Client: How does an antibody grip a site that mixes charged side chains, an exposed phenylalanine and bare loop backbone? The target is a fatty-acid-CoA ligase from Actinomycetota, possibly just one domain, and the binder is an Fv.

Target: MSINSGGEKVYPEEVEAALKGHPDVFDALVVGVPDPRYGQQVAAVVQARPGCRPSLAELDSFVRSEIAGYKVPRSLWFVDEVKRSPAGKPDYRWAKEQTEARPADDVHAGHVTSGS

Starting binder: VH: EVQLQESGPSLVKPSQTLSLTCSVTGDSITTWRWSWIRKFPGNKLEYMGYIYNRGDTAYHPSLKSRISITRDTSKNQYYLQLNSVTTEDTATYYCASYSGDVWGAGTTVTVSS VL: DIVLTQSPATLSVTPGDSVSLSCRASQSVKRVLHWYQQKSHESPRLLIKYVNLLESGIPSRFSGSGSGTDFTLSINSVETEDFGMYFCQQGMNLPYTFGGGTKLEIK

Consultant: It needs complementary charges, nonpolar packing and well-placed hydrogen bonds. Every structure and binding effect here is computed, not measured. Binder residues carry HC or LC for heavy or light chain, unprefixed residues are the target's, and numbering is sequential along each chain.

Initially, the HC meets the loop from Pro50 to Arg53, while the LC covers the helical face bearing Glu58, Phe62 and Glu66.

Client: Does HC Thr31Ser, in CDR-H1, improve affinity?

Consultant: No, predicted affinity drops sharply. The threonine only grazes Gly51, yet the mutant has no reliable bound arrangement. So slight a contact doesn't explain why removing a methyl group costs so much.

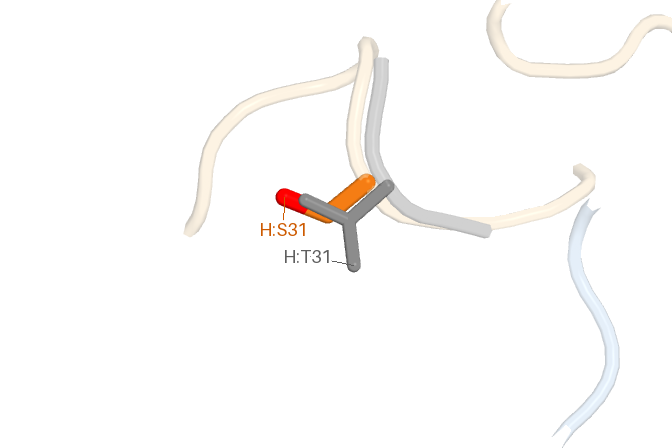
HC Thr31Ser, with no target residue near enough to draw; close-ups show old side chains gray, new ones orange and target residues blue. These views use one predicted model apiece and draw its polar contacts as dashes; the discussion ignores those that don't recur across predictions.

Client: Would HC Arg54Ile, in CDR-H2, outcompete the starting design?

Consultant: Yes, by a wide predicted margin, making it the best design so far. Neither side chain holds a steady target contact, so the effect may be indirect. HC Arg33 gains a hydrogen bond to the Pro50 backbone and packing against Gly51 and Cys52. LC Arg31 leaves the like-charged Arg64, perhaps easing repulsion, while HC Asn53 stops resting on Gly51.

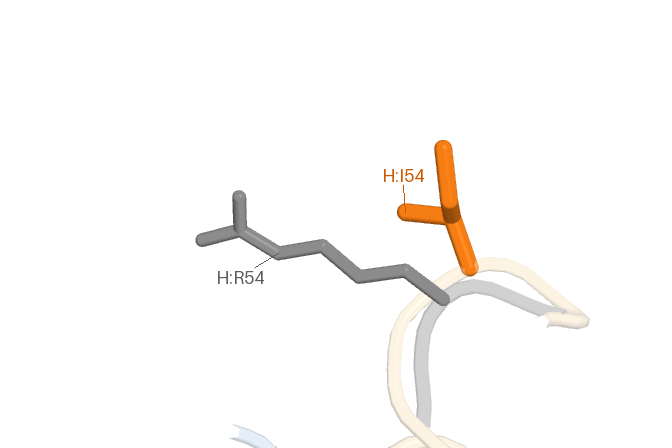
HC Arg54Ile, with no target residue close enough to show.

Client: Does HC Tyr52Asp, also in CDR-H2, retain less affinity than the best design so far?

Consultant: No, predicted affinity is about the same, and the change is set aside. The smaller aspartate touches Pro50 but no longer Gly51. HC Asn53 gains packing and a hydrogen bond at Gly51, and HC Ile54 reaches Pro50. However, HC Tyr98 loses Asp24 and HC Trp32 loses Cys52, so the effects may cancel.

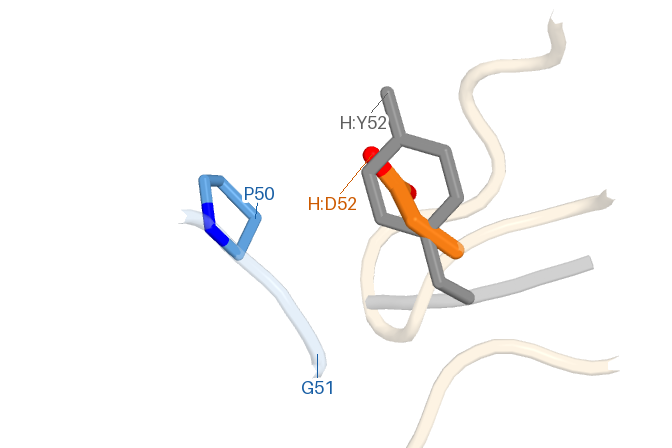
HC Tyr52Asp beside target Pro50 and Gly51.

Client: LC Leu94Gln, in CDR-L3: good idea or bad for binding?

Consultant: Neither, really. Modelled binding holds steady, which fits a position where neither residue consistently touches the target. Leucine stays.

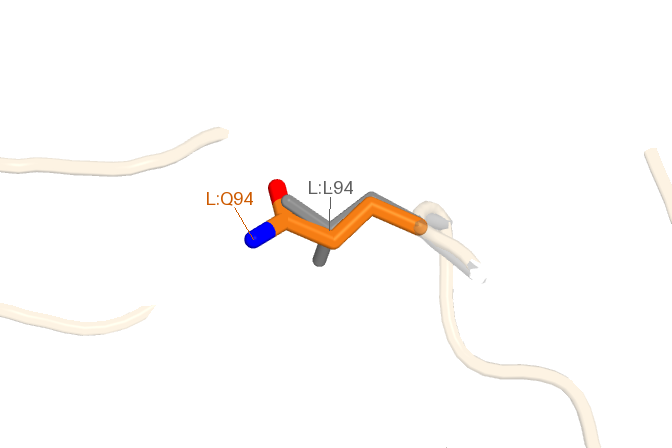
LC Leu94Gln, with no target residue within drawing range.

Client: Can you tell me whether LC Arg31Val, in CDR-L1, improves affinity?

Consultant: Yes, computed affinity improves, and the change is kept. Valine preserves the packing against Phe62 and Ser65 but gives up arginine's contacts with Ser61, including its hydrogen bonds. LC Tyr50 and LC Asn52 also lose their bonds to Ser61. A compact nonpolar group may suit Phe62 well enough to outweigh those losses.

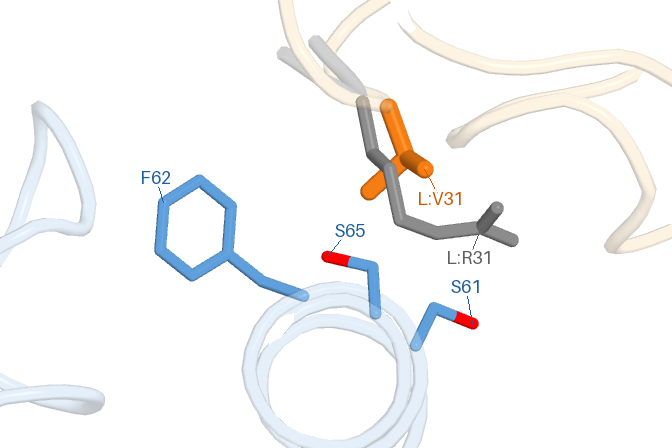
LC Arg31Val with target Ser61, Phe62 and Ser65.

Client: Would HC Tyr98Gln, in CDR-H3, outcompete the best design so far?

Consultant: No, it is expected to lose. Tyrosine lies against Asp24, Cys52 and Arg53, hydrogen-bonding to Asp24 and the Arg53 backbone. Glutamine offers only a bond to the Gly51 backbone, apparently a poor exchange.

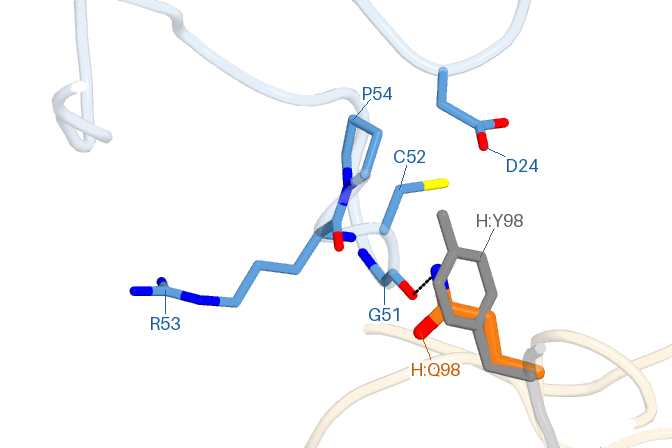
HC Tyr98Gln with target Asp24 and Gly51 through Pro54.

Client: Does pairing HC Trp32Asn in CDR-H1 with LC Tyr50Arg in CDR-L2 leave less affinity?

Consultant: Yes, far less is predicted, and no convincing complex emerges. The tryptophan rests on Cys52 and Arg53, while the tyrosine hydrogen-bonds to His22 and touches His22, Glu58 and Ser61. Removing both rings probably weakens both halves of the interface, but their shares can't be separated.

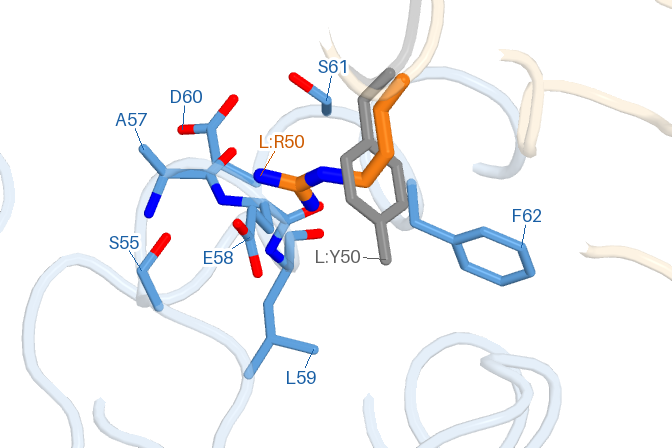
LC Tyr50Arg overlaid on the earlier design's pose, near target Glu58, Ser61 and Phe62.

Client: HC Ile54Leu with LC Val31Asn: good idea or bad?

Consultant: Bad; predicted binding falls steeply. Neither HC residue has a steady target contact. The asparagine keeps Phe62, loses Ser65 and hydrogen-bonds to the Ser61 backbone. A polar amide may sit poorly beside the phenyl ring, though the HC change could also matter.

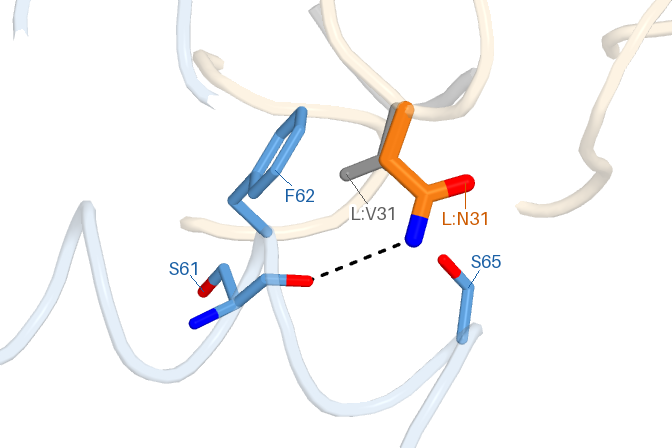
LC Val31Asn with target Ser61, Phe62 and Ser65.

Client: Does HC Arg33His, in CDR-H1, improve affinity?

Consultant: No, computed affinity drops greatly, and the binder's placement becomes uncertain. Arginine lies along Gly51 and Cys52, bonding to the Pro50 backbone and pairing its own backbone with that of Gly51. The shorter, stiffer histidine probably can't reproduce that fit.

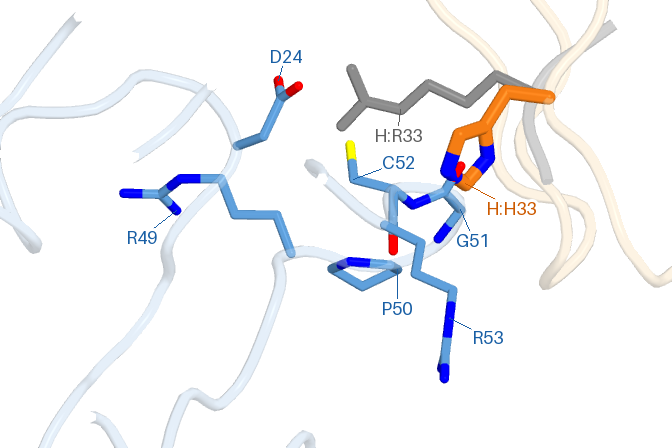
HC Arg33His overlaid on the earlier design's pose, with target Asp24 and Arg49 through Arg53.

Client: Would HC Tyr98Leu beat the best design so far?

Consultant: No, the prediction is that it loses. Leucine sustains none of tyrosine's contacts with Asp24, Cys52 or Arg53, suggesting that nonpolar bulk alone is insufficient.

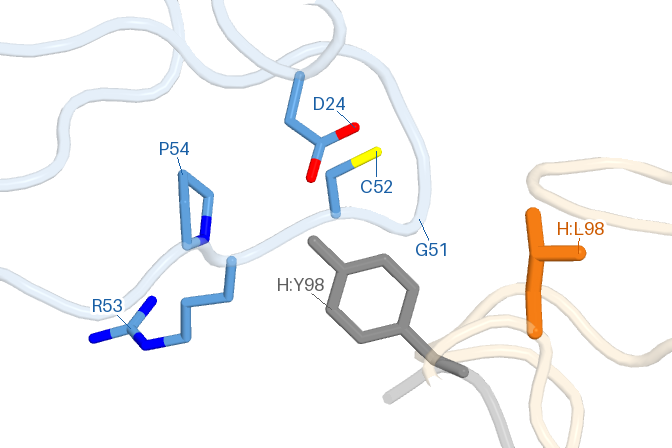
HC Tyr98Leu near target Asp24, Cys52 and Arg53.

Client: Does HC Tyr98His retain less affinity?

Consultant: Yes, it is predicted to retain less. Histidine has a ring and can hydrogen-bond, but makes no lasting target contact here. It may be too short to reach Asp24 as tyrosine does.

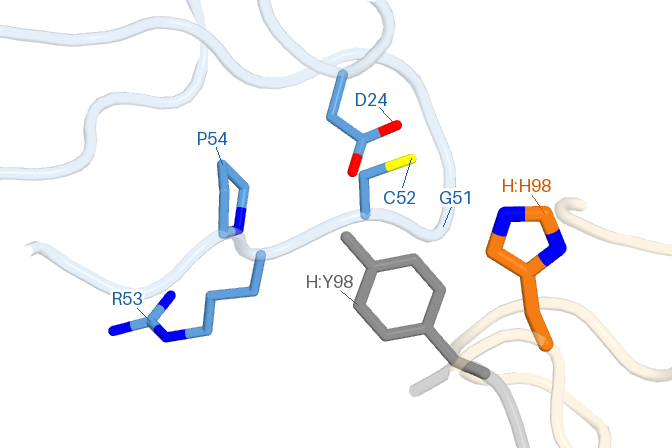
HC Tyr98His alongside target Asp24, Cys52 and Arg53.

Client: Is HC Tyr98Phe a good idea or a bad one?

Consultant: A bad one; modelled binding drops heavily. Phenylalanine still touches Cys52 but loses Asp24 and Arg53. Since only the hydroxyl is missing, its hydrogen bonding probably helps seat the ring.

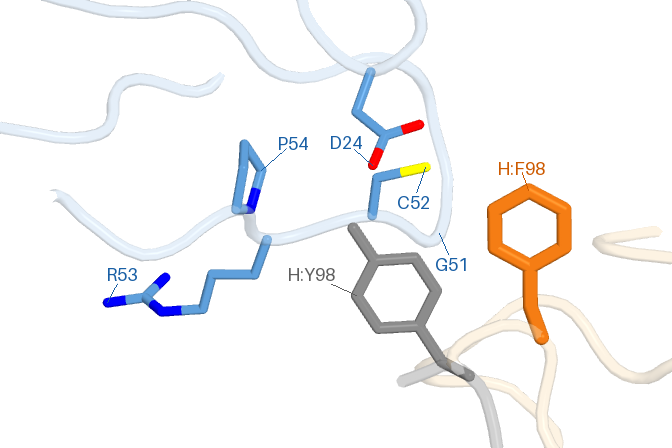
HC Tyr98Phe with target Asp24, Cys52 and Arg53.

Client: Does affinity improve with HC Tyr98Ser?

Consultant: No, predicted affinity is much lower. Serine has no steady contact, and HC Arg33 loses its bond to the Pro50 backbone. A hydroxyl apparently needs tyrosine's reach, though the contacts don't fully explain why serine and phenylalanine fare worse than the other replacements.

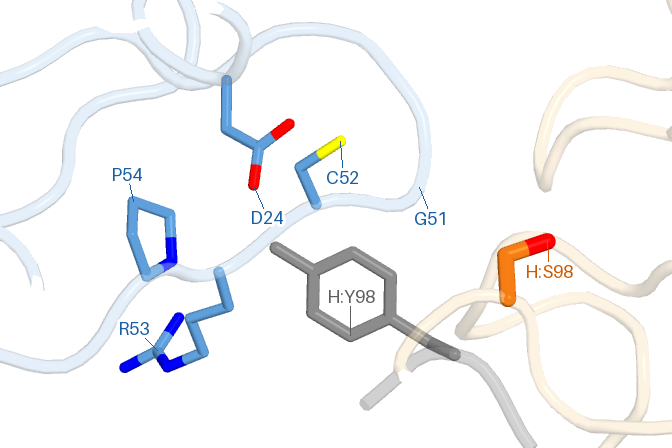
HC Tyr98Ser with target Asp24 and Gly51 through Pro54.

Client: Would HC Thr31Lys together with HC Tyr52Asp outcompete the best design so far?

Consultant: Yes, it is expected to, and both changes are kept. Lysine brushes Gly51, where threonine has no steady contact, and aspartate touches Pro50 as tyrosine does. HC Asn53 gains packing against Gly51 and a bond to its backbone, while HC Tyr98 lets go of Arg53.

HC Tyr52Asp alone brings the same HC Asn53 contacts without a net benefit, but in an earlier design. Neither change can therefore take sole credit, and the contacts leave the gain partly unexplained.

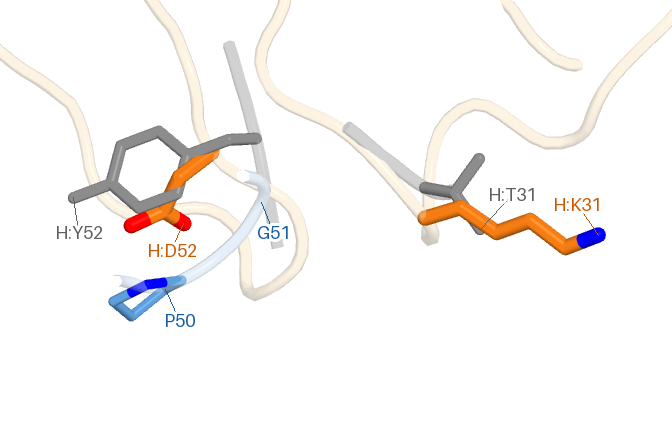
HC Thr31Lys and HC Tyr52Asp with target Pro50 and Gly51.

Client: Does the mutant with HC Arg33Ile and LC Tyr50Arg retain less affinity than that?

Consultant: Yes, much less by prediction, with no dependable bound structure. It removes the arginine lining Pro50, Gly51 and Cys52, along with the tyrosine against His22 and Glu58. A new positive charge near Glu58 apparently can't compensate, although neither change is isolated here.

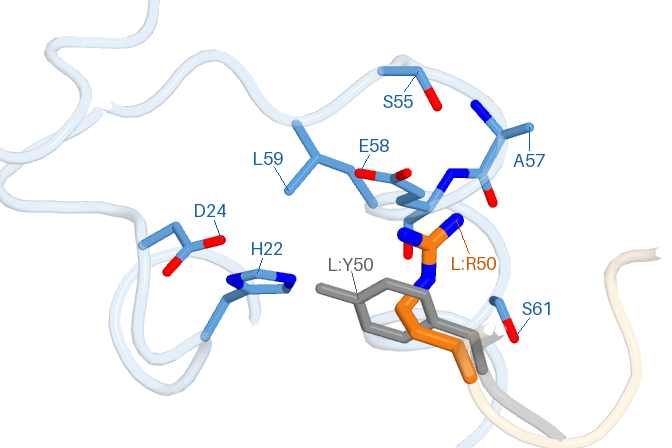
LC Tyr50Arg overlaid on the earlier design's pose, near target His22, Glu58 and Ser61.

Client: Which design is best overall?

Consultant: The one combining HC Thr31Lys, HC Tyr52Asp, HC Arg54Ile and LC Arg31Val. Its predicted binding is far better than the start's, and its interface is modelled with confidence.

Final binder: VH: EVQLQESGPSLVKPSQTLSLTCSVTGDSITKWRWSWIRKFPGNKLEYMGYIDNIGDTAYHPSLKSRISITRDTSKNQYYLQLNSVTTEDTATYYCASYSGDVWGAGTTVTVSS VL: DIVLTQSPATLSVTPGDSVSLSCRASQSVKVVLHWYQQKSHESPRLLIKYVNLLESGIPSRFSGSGSGTDFTLSINSVETEDFGMYFCQQGMNLPYTFGGGTKLEIK

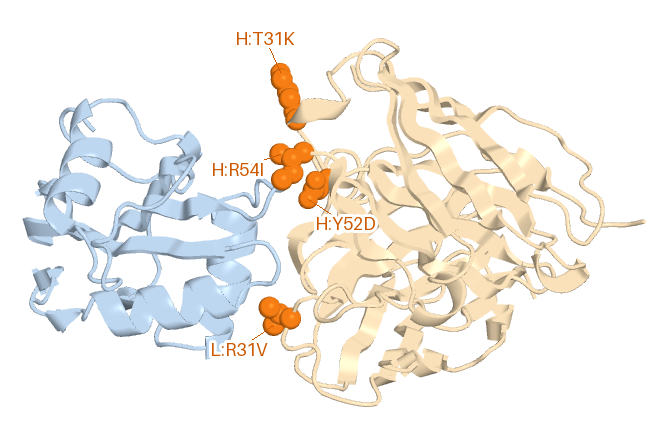
The final complex, with the target pale blue, the binder pale orange and side chains that differ from the start as orange spheres.

Client: What does this target want from a binder?

Consultant: At the loop, the predictions favor hydrogen bonds to exposed backbone: HC Arg33 along Pro50 and Gly51, supported by HC Asn53, with HC Trp32 against Arg53. They also favor HC Tyr98, whose ring and hydroxyl reach Asp24, over every replacement tried.

On the helix, they favor nonpolar packing around Phe62 from LC Val31, LC Val32 and LC Met92, flanked by salt bridges from LC Lys30 to Glu66 and LC Lys49 to Glu58. LC Tyr50 bonds to His22, and LC Leu53 covers Ala57 and Glu58. Several of these roles rest on modelled contacts alone.

The predictions argue against HC Thr31Ser, against replacing HC Arg33 or HC Tyr98, and against the paired changes containing LC Tyr50Arg or LC Val31Asn. They also reward attention to the interface's edge, where HC Ile54 is strongly preferred to arginine without steadily touching the target.